The starting design is a 125-residue nanobody set against a HicB-like antitoxin domain-containing protein from Hyphomicrobiales. Its CDR3 loop lies along a loop and short strand of the target and reaches a neighbouring helix, which CDR2 also contacts. All structures here are modelled, and every verdict on binding is a prediction drawn from the modelled interface, not a measurement.

Target sequence: MFRYYAIVRKDEGSAFGIEFPDFPCVFSAADEEKDIVAKAIEALQLYFEDVDKYPQPTSYDTLVSRTEIKQSLAEGAFLISVPLIVNDTEVVRANVTFERGLLNAIDNAAKTRGLSRSAFLANAAKHEIET

Starting nanobody: QVQLVESGGGSVQAGGSLRLSCAASGTTSGIVTVGWFRQAPGKEREGVAALRVKREKTYYADSVKGRFTVSLDNAKNTVYLQMNSLKPEDTALYYCAAIEGYFTDPFRPGYYGYWGQGTQVTVSA

Predicted starting complex, target first:
């Protein structure tokens, strides 16, 4: 899993603009502050559908030493750390152990939502990793 | 270094169909997304449909979903907008636009770096 910084600014009638110093060609926007991280993750996932190589994330200290970043921060922009699960869609088998009561609860919740055990667990883990 | 030229506009009665073409020329290999926008008199420019070129993933505004179809002809470097079941409210100047970057909101015009001149579509009652 990688973490990349995004720079966020609020302009153009109150939408949050999202850009990535490590990916100059990747852009996103969020209407509400609570959606910024999810929109940032979505944008990186879109890029990595087409691109297989994950660049070394630029550190906070390196970023804030850059003149254009300093200027953006001075104008009210801010940095966020965006978590990204590597886009490797090869399906692999894994064996896991659960307490019986929890596994029953997992299966009931999955069934209620029309999901397999595997799909429910994957969705729940992804949500926990990305928050 | 990318030029976009729209064609296929015209006048049609409600319920009719038109197909718009957006021919791209120049250095087109870097184009990631092609979008169709429209602007009616007295209104803001709005996104209508978009296509991500590499995977041909399509996006539609709710107002046109099910009626409009965007498609790509790679051999001609041309994107089409098939407009069916046209309504008078579809009357507008239609623009083709392109991005050389990745953007998750394909209907935000400020991120499109290349624009055509527009083609008029008029739908009479």
């Amino acid at each position: 899993m990688f973490r990349y910084y995004a720079i966020v600014r609020k302009d153009e009638g109150s939408a949050f603009g999202i850009e990535f110093p490590d990916f100059p060609c990747v852009f996103s926007a969020a209407d509400e502050e609570k959606d910024i991280v999810a929109k940032a993750i979505e944008a990186l996932q879109l890029y990595f559908e087409d691109v297989d190589k994950y660049p070394q994330p630029t550190s906070y200290d390196t970023l804030v030493s850059r003149t254009e970043i300093k200027q953006s921060l001075a104008e009210g922009a801010f940095l966020i750390s965006v978590p990204l699960i590597v886009n490797d869609t090869e399906v692999v088998r894994a064996n896991v152990t659960f307490e019986r009561g929890l596994l029953n609860a997992i299966d009931n919740a999955a069934k209620t939502r029309g999901l397999s055990r595997s799909a429910f667990l994957a969705n729940a883990a992804k949500h926990e990793i990305e928050t | 270094q990318v030029q976009l030229v729209e064609s296929g506009g015209g006048s049609v009665q409600a319920g009719g169909s038109l197909r718009l073409s957006c021919a791209a020329s120049g250095t087109t290999s870097g184009i990631v997304t092609v979008g169709w926008f429209r602007q009616a008199p007295g209104k803001e420019r709005e996104g209508v449909a978009a296509l991500r070129v590499k995977r041909e993933k399509t996006y539609y505004a709710d107002s046109v979903k099910g009626r409009f179809t965007v498609s790509l002809d790679n051999a001609k470097n041309t994107v089409y907008l098939q407009m069916n079941s046209l309504k008078p409210e579809d009357t507008a100047l239609y623009y083709c636009a392109a991005i050389e970057g990745y953007f998750t909101d394909p209907f935000r015009p400020g991120y499109y770096g290349y624009w055509g001149q527009g083609t008029q579509v008029t739908v009479s009652a």

Residues are numbered sequentially along each chain, not by an antibody scheme. In CDR3, Tyr102 forms backbone hydrogen bonds with target Cys25 and Phe27, rests among target Cys25, Val26, Leu46, Tyr47 and Asp50, and hydrogen-bonds to that aspartate. Binder Phe103 and Tyr111 lie against target Phe27, while binder Thr104 hydrogen-bonds to target Ser28 and touches Glu42 and Ala43 on the target helix. In CDR2, Arg52 leans on target Leu46 and forms salt bridges with target Glu49 and Asp50, an acidic patch that binder Lys54 and Arg55 also reach. Each candidate mutates the working design, the best nanobody so far.

The first candidate changes Tyr102 to Phe and Tyr111 to Asp, and ranks far worse than the start. It has no reliable pose, so any explanation is an inference. Phenylalanine lacks the hydroxyl that can bond to target Asp50, and aspartate puts a charge where a ring met target Phe27. Either could be responsible.

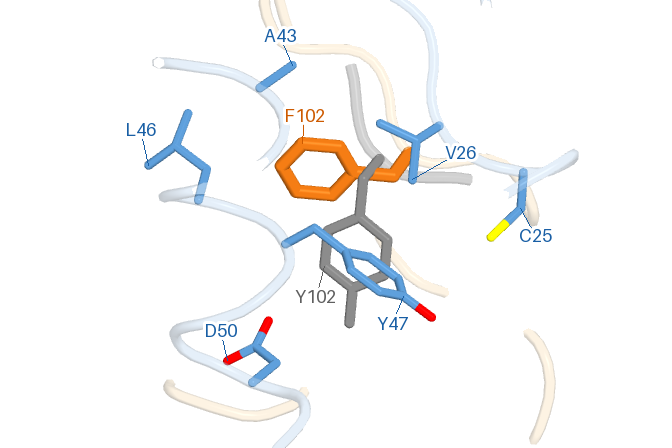
Tyr102 to Phe, with the old side chain in gray, the new one in orange, and target Cys25, Val26, Ala43, Leu46, Tyr47 and Asp50 in blue. In every panel, a dashed line is a polar contact in that particular model; a bond that most other predictions lack is treated as absent in the text.

Mutating Tyr102 to Arg alone ranks worse. The arginine touches only target Phe27, and the pose shifts: binder Phe103 leaves that ring, and binder Thr104 loses target Ser28 and Glu42. New CDR2 contacts, including a salt bridge from Arg55 to target Asp52, do not compensate. A long, charged side chain appears ill suited to the largely nonpolar site that tyrosine fills.

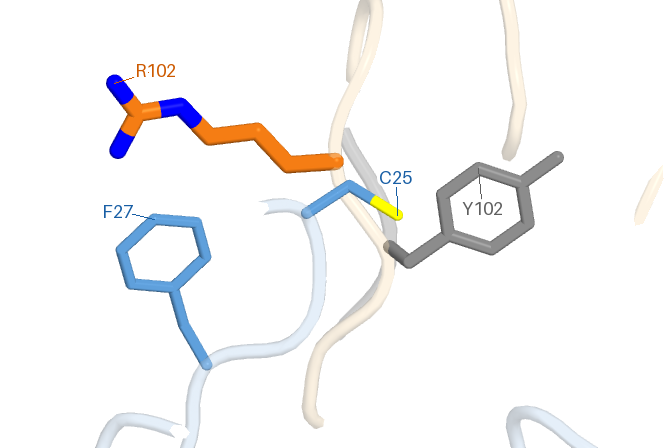
Tyr102 to Arg beside target Cys25 and Phe27, with the old binder laid onto the new pose.

Combining Lys54 to Arg, Gly101 to Lys and Phe103 to Tyr leaves the ranking about the same. Arg54 adds a hydrogen bond to the backbone of target Asp50, Lys101 reaches target Phe27, and Tyr103 keeps the contact with that ring. Binder Thr104, however, loses its hydrogen bond to target Ser28. The gains and the loss may cancel, and the mutations are not kept.

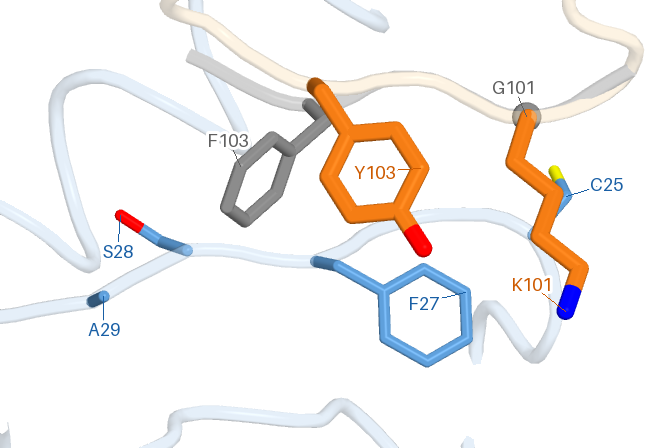
Phe103 to Tyr and Gly101 to Lys, with target Cys25, Phe27, Ser28 and Ala29.

A candidate with Arg52 to Ser, Tyr59 to Leu and Thr104 to Val ranks much worse and cannot be placed with confidence. Serine cannot reproduce the salt bridges to target Glu49 and Asp50, and valine has threonine's shape without a hydroxyl to offer target Ser28. Binder Tyr59 only grazes target Leu46, so the other two mutations are likelier causes.

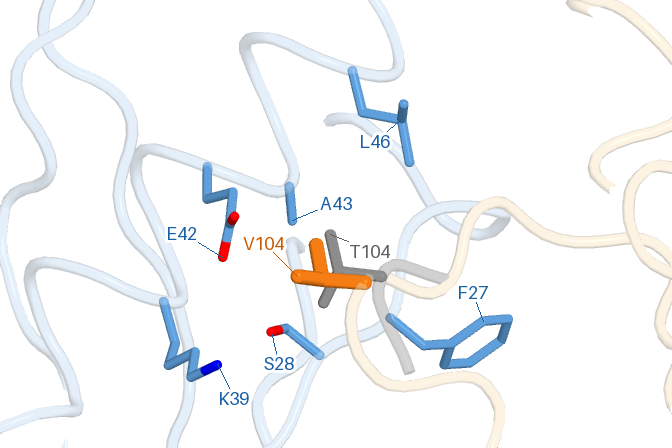
Thr104 to Val, with target Phe27, Ser28, Lys39, Glu42, Ala43 and Leu46.

Arg52 to Trp, Gly101 to Ile and Arg108 to Trp together also rank far worse. No dependable pose emerges. Removing the positive charge facing target Glu49 and Asp50 is a plausible cause, although added bulk at the two CDR3 positions, which otherwise only skim the target, may contribute.

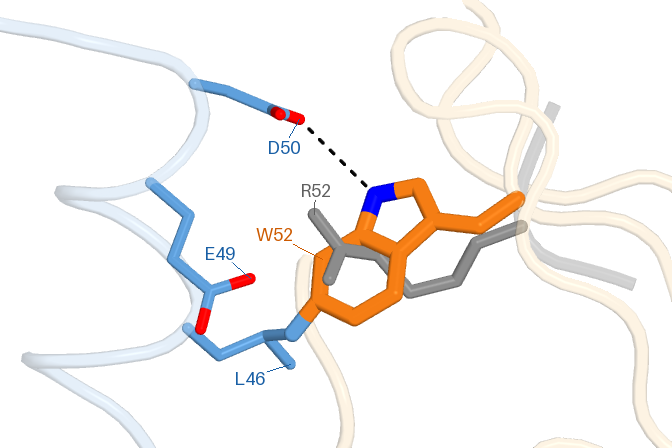
Arg52 to Trp beside target Leu46, Glu49 and Asp50.

With Arg55 to Asn and Tyr102 to Asn, the nanobody ranks much worse, and its placement is uncertain. The first mutation removes the charge behind a salt bridge to target Asp50. The second leaves a small polar amide that probably cannot cover target Val26, Leu46 and Tyr47 as a ring does. This candidate does not separate the two effects.

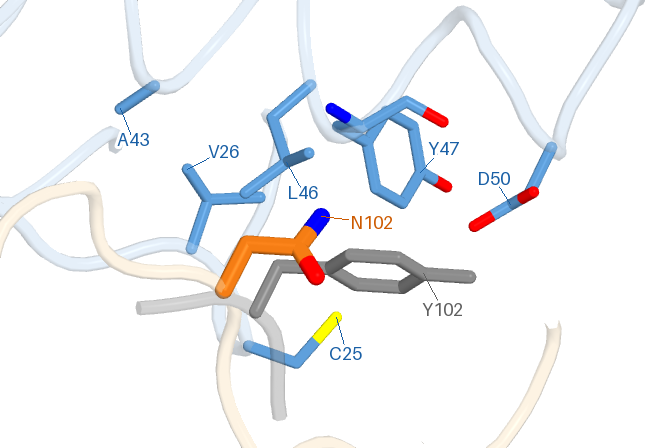
Tyr102 to Asn, with target Cys25, Val26, Ala43, Leu46, Tyr47 and Asp50.

The single mutation Tyr102 to Glu ranks far worse and yields no credible pose. Glutamate gives up the aromatic surface and would bring a negative charge next to target Asp50. Repulsion there could explain why it fares more poorly than arginine at the same position.

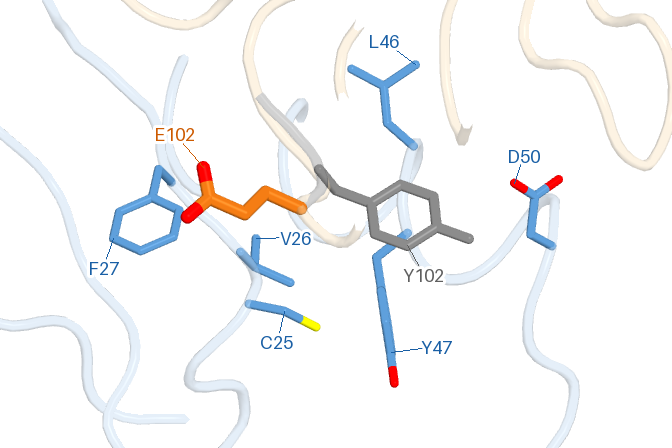
Tyr102 to Glu, with target Cys25, Val26, Phe27, Leu46, Tyr47 and Asp50.

The single mutation Asp105 to Glu ranks better. Whereas the aspartate makes no lasting contact, the glutamate lies against target Ala29 and forms a salt bridge with target Lys39. One extra methylene apparently provides the reach, and the benefit seems to outweigh the nearby like charge of target Glu42. Binder Arg55 and Arg108 also gain packing against target Glu49 and Ala29, respectively. This candidate becomes the working design.

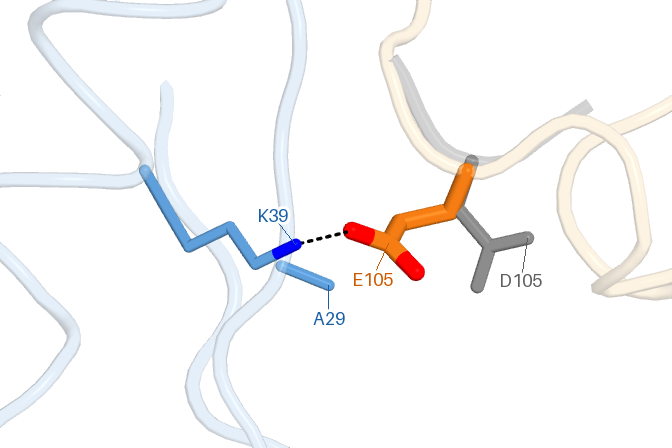
Asp105 to Glu beside target Ala29 and Lys39.

On this background, Arg55 to Gly ranks worse. The arginine rests on target Glu49, hydrogen-bonds to its backbone and pairs with the charges of both target Glu49 and Asp50, while glycine holds no steady contact. The cost may come from those lost interactions or from a more flexible CDR2.

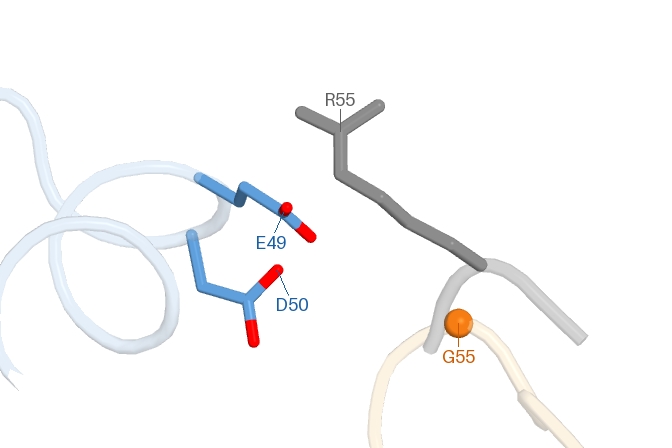
Arg55 to Gly beside target Glu49 and Asp50.

Changing Arg55 to Asn ranks about level with the working design and is not adopted. Asparagine only brushes target Glu49 and Asp50, though binder Tyr102 gains packing against target Cys25, as does binder Tyr111 against target Phe27. Set beside the glycine result, this suggests that position 55 benefits from a side chain but does not need a charge.

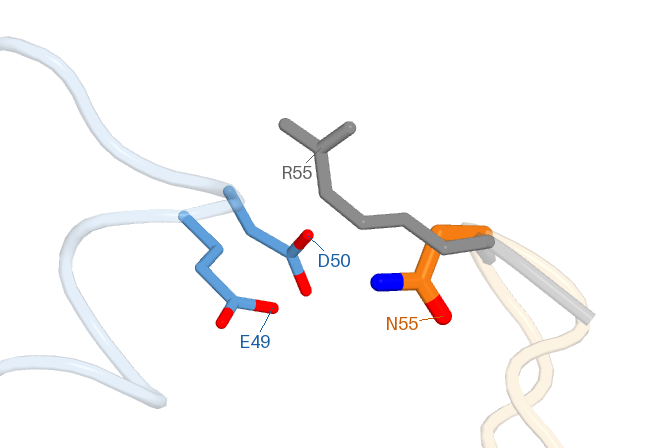
Arg55 to Asn beside target Glu49 and Asp50.

Pairing Arg55 to Asn with Gly101 to Val ranks better. Where glycine scarcely meets target Cys25, valine packs against both that residue and target Phe27. Asn55 now hydrogen-bonds to target Glu49, which also gains a salt bridge from binder Lys57. Binder Thr104 settles onto target Ser28, and binder Arg108 leaves target Ala29. Since Asn55 alone is neutral, the gain probably comes from valine covering nonpolar surface, perhaps helped by the rearranged CDR2 contacts. Both mutations join Glu105 in the working design.

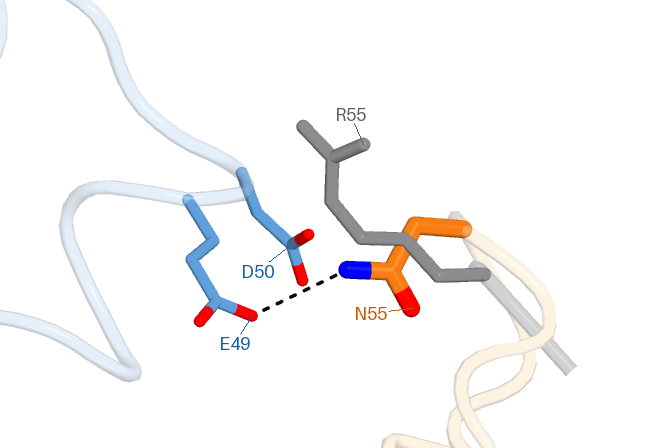
Arg55 to Asn in the paired candidate, with target Glu49 and Asp50.

Tyr59 to Trp, Tyr102 to Phe and Phe103 to Ile give a candidate that ranks far worse, with no trustworthy pose. It lacks both the hydroxyl facing target Asp50 and the ring lying on target Phe27 and Ser28, and it adds bulk near target Leu46. Both candidates carrying Phe102 fare badly, which hints that the hydroxyl matters, but neither isolates it.

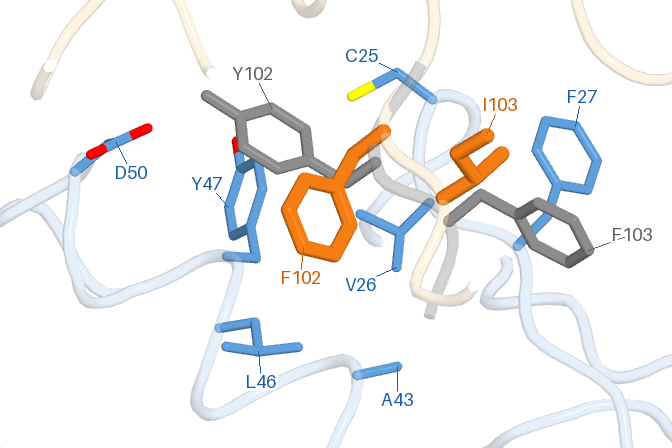
Tyr102 to Phe and Phe103 to Ile, with target Cys25, Val26, Phe27, Ala43, Leu46, Tyr47 and Asp50.

The combination of Arg52 to Leu, Val101 to Phe and Phe103 to Glu likewise ranks much worse. Its position on the target is unresolved, and each mutation offers a possible reason. Leucine cannot pair with target Glu49 and Asp50, phenylalanine may crowd the space valine occupies, and glutamate would set a charge against target Phe27.

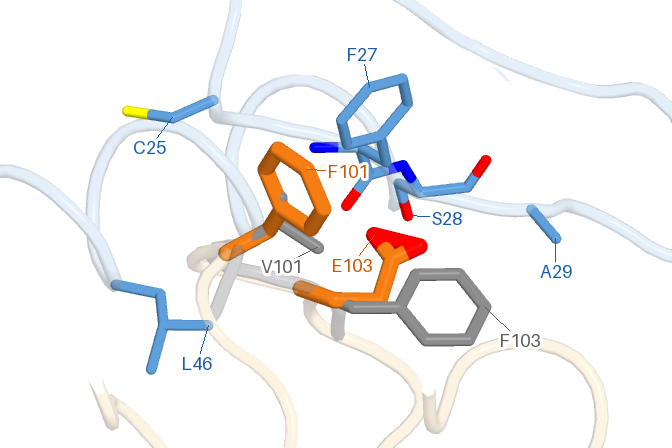
Phe103 to Glu and Val101 to Phe, laid onto the earlier design's pose, with target Cys25, Phe27, Ser28, Ala29 and Leu46.

With Ile99 to Ala, Pro106 to Phe and Arg108 to Ser, the nanobody ranks better. Phe106 reaches target Leu46, a nonpolar contact that proline lacks. Ser108 gives up a salt bridge to target Asp31, and position 99 has no steady contact before or after. Binder Glu105 gains packing against target Ser28 and Ala29 and a hydrogen bond to the latter's backbone, while binder Phe103 loses target Ser28. CDR3 may sit more snugly along the strand, but no one mutation can be credited. All three enter the working design.

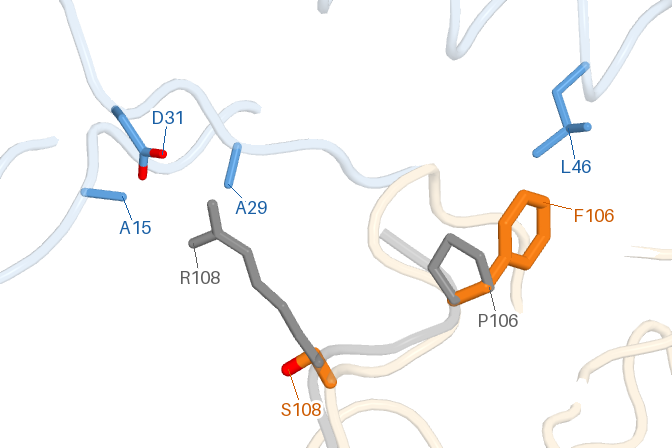
Arg108 to Ser and Pro106 to Phe, with target Ala15, Ala29, Asp31 and Leu46.

Tyr59 to Met, Val101 to Ile and Phe106 to Thr leave the ranking essentially unchanged and are not carried forward. Isoleucine keeps valine's contacts with target Cys25 and Phe27, while Met59 and Thr106 both lose touch with target Leu46. Binder Arg52 trades its packing against that leucine for a hydrogen bond to its backbone. The Phe106 contact therefore seems dispensable, unless the other changes offset its loss.

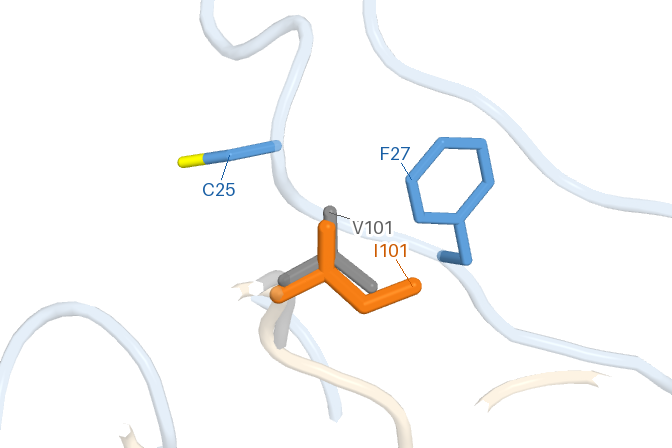
Val101 to Ile beside target Cys25 and Phe27.

A candidate carrying Arg52 to Tyr, Tyr102 to Arg and Thr104 to Ile ranks far worse and finds no convincing pose. It removes the charge facing target Glu49 and Asp50, the ring beside target Val26 and Tyr47, and the hydroxyl near target Ser28. Arg102 alone is harmful in the starting design, and the other losses may compound it.

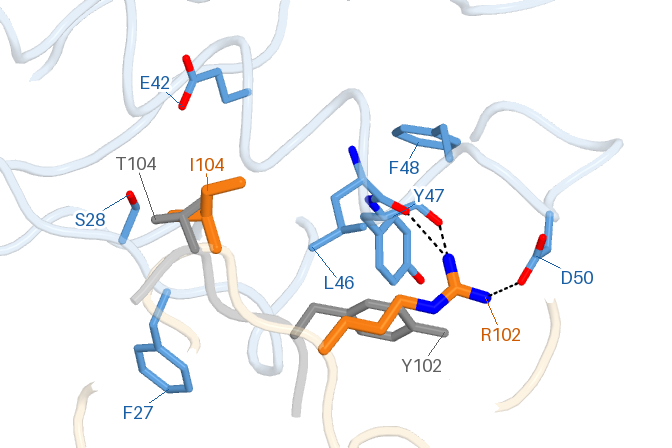
Tyr102 to Arg and Thr104 to Ile, with target Phe27, Ser28, Glu42, Leu46, Tyr47, Phe48 and Asp50.

By itself, Phe103 to Gly ranks far worse. Glycine only skims target Phe27 and Leu46, and the effect spreads along the loop: binder Thr104 loses its backbone hydrogen bond with target Phe27, and both it and binder Glu105 stop packing against target Ser28. The ring thus appears both to cover target Phe27 and to hold its neighbours against the strand.

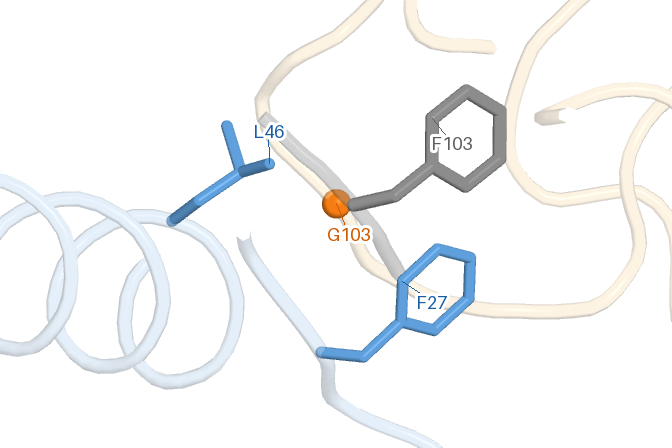
Phe103 to Gly beside target Phe27 and Leu46.

The best design overall carries Arg55 to Asn, Ile99 to Ala, Gly101 to Val, Asp105 to Glu, Pro106 to Phe and Arg108 to Ser. It ranks far better than the start, and its interface is predicted with confidence.

Final nanobody: QVQLVESGGGSVQAGGSLRLSCAASGTTSGIVTVGWFRQAPGKEREGVAALRVKNEKTYYADSVKGRFTVSLDNAKNTVYLQMNSLKPEDTALYYCAAAEVYFTEFFSPGYYGYWGQGTQVTVSA

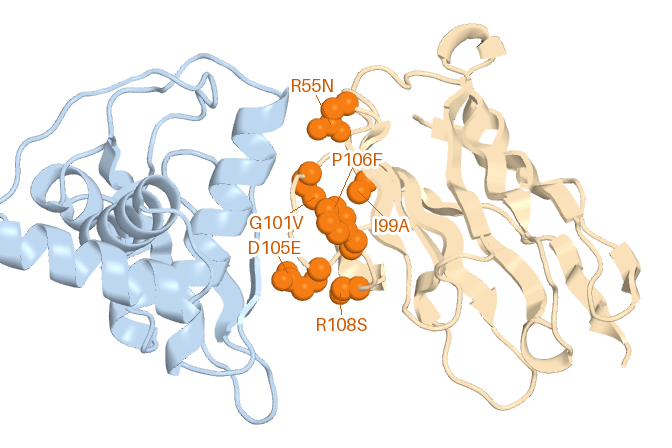
The whole final complex, with the target in pale blue, the binder in pale orange and the side chains that differ from the start as orange spheres.

Against this target, the predictions favor a CDR3 that pairs its backbone with target Cys25 and Phe27. Its core is a tyrosine at binder position 102, fitted between the target's loop and helix and bonded to target Asp50, followed by an aromatic ring at 103 on target Phe27. Threonine at 104 suits target Ser28, although it is never varied alone. Predicted binding improves with a glutamate at 105, long enough to reach target Lys39, and apparently with a branched nonpolar residue at 101, where valine and isoleucine make the same contacts. Phenylalanine at 106 with small residues at 99 and 108 is favored as a set.

In CDR2, the predictions favor keeping arginine at 52 opposite target Glu49 and Asp50, since every candidate replacing it ranks far worse, though always alongside other mutations. Position 55 accepts either arginine or a neutral asparagine. The clearest things to avoid are a charged residue at 102 and glycine at 103 or 55, and combinations that remove the hydroxyl at 102 or 104 also call for caution.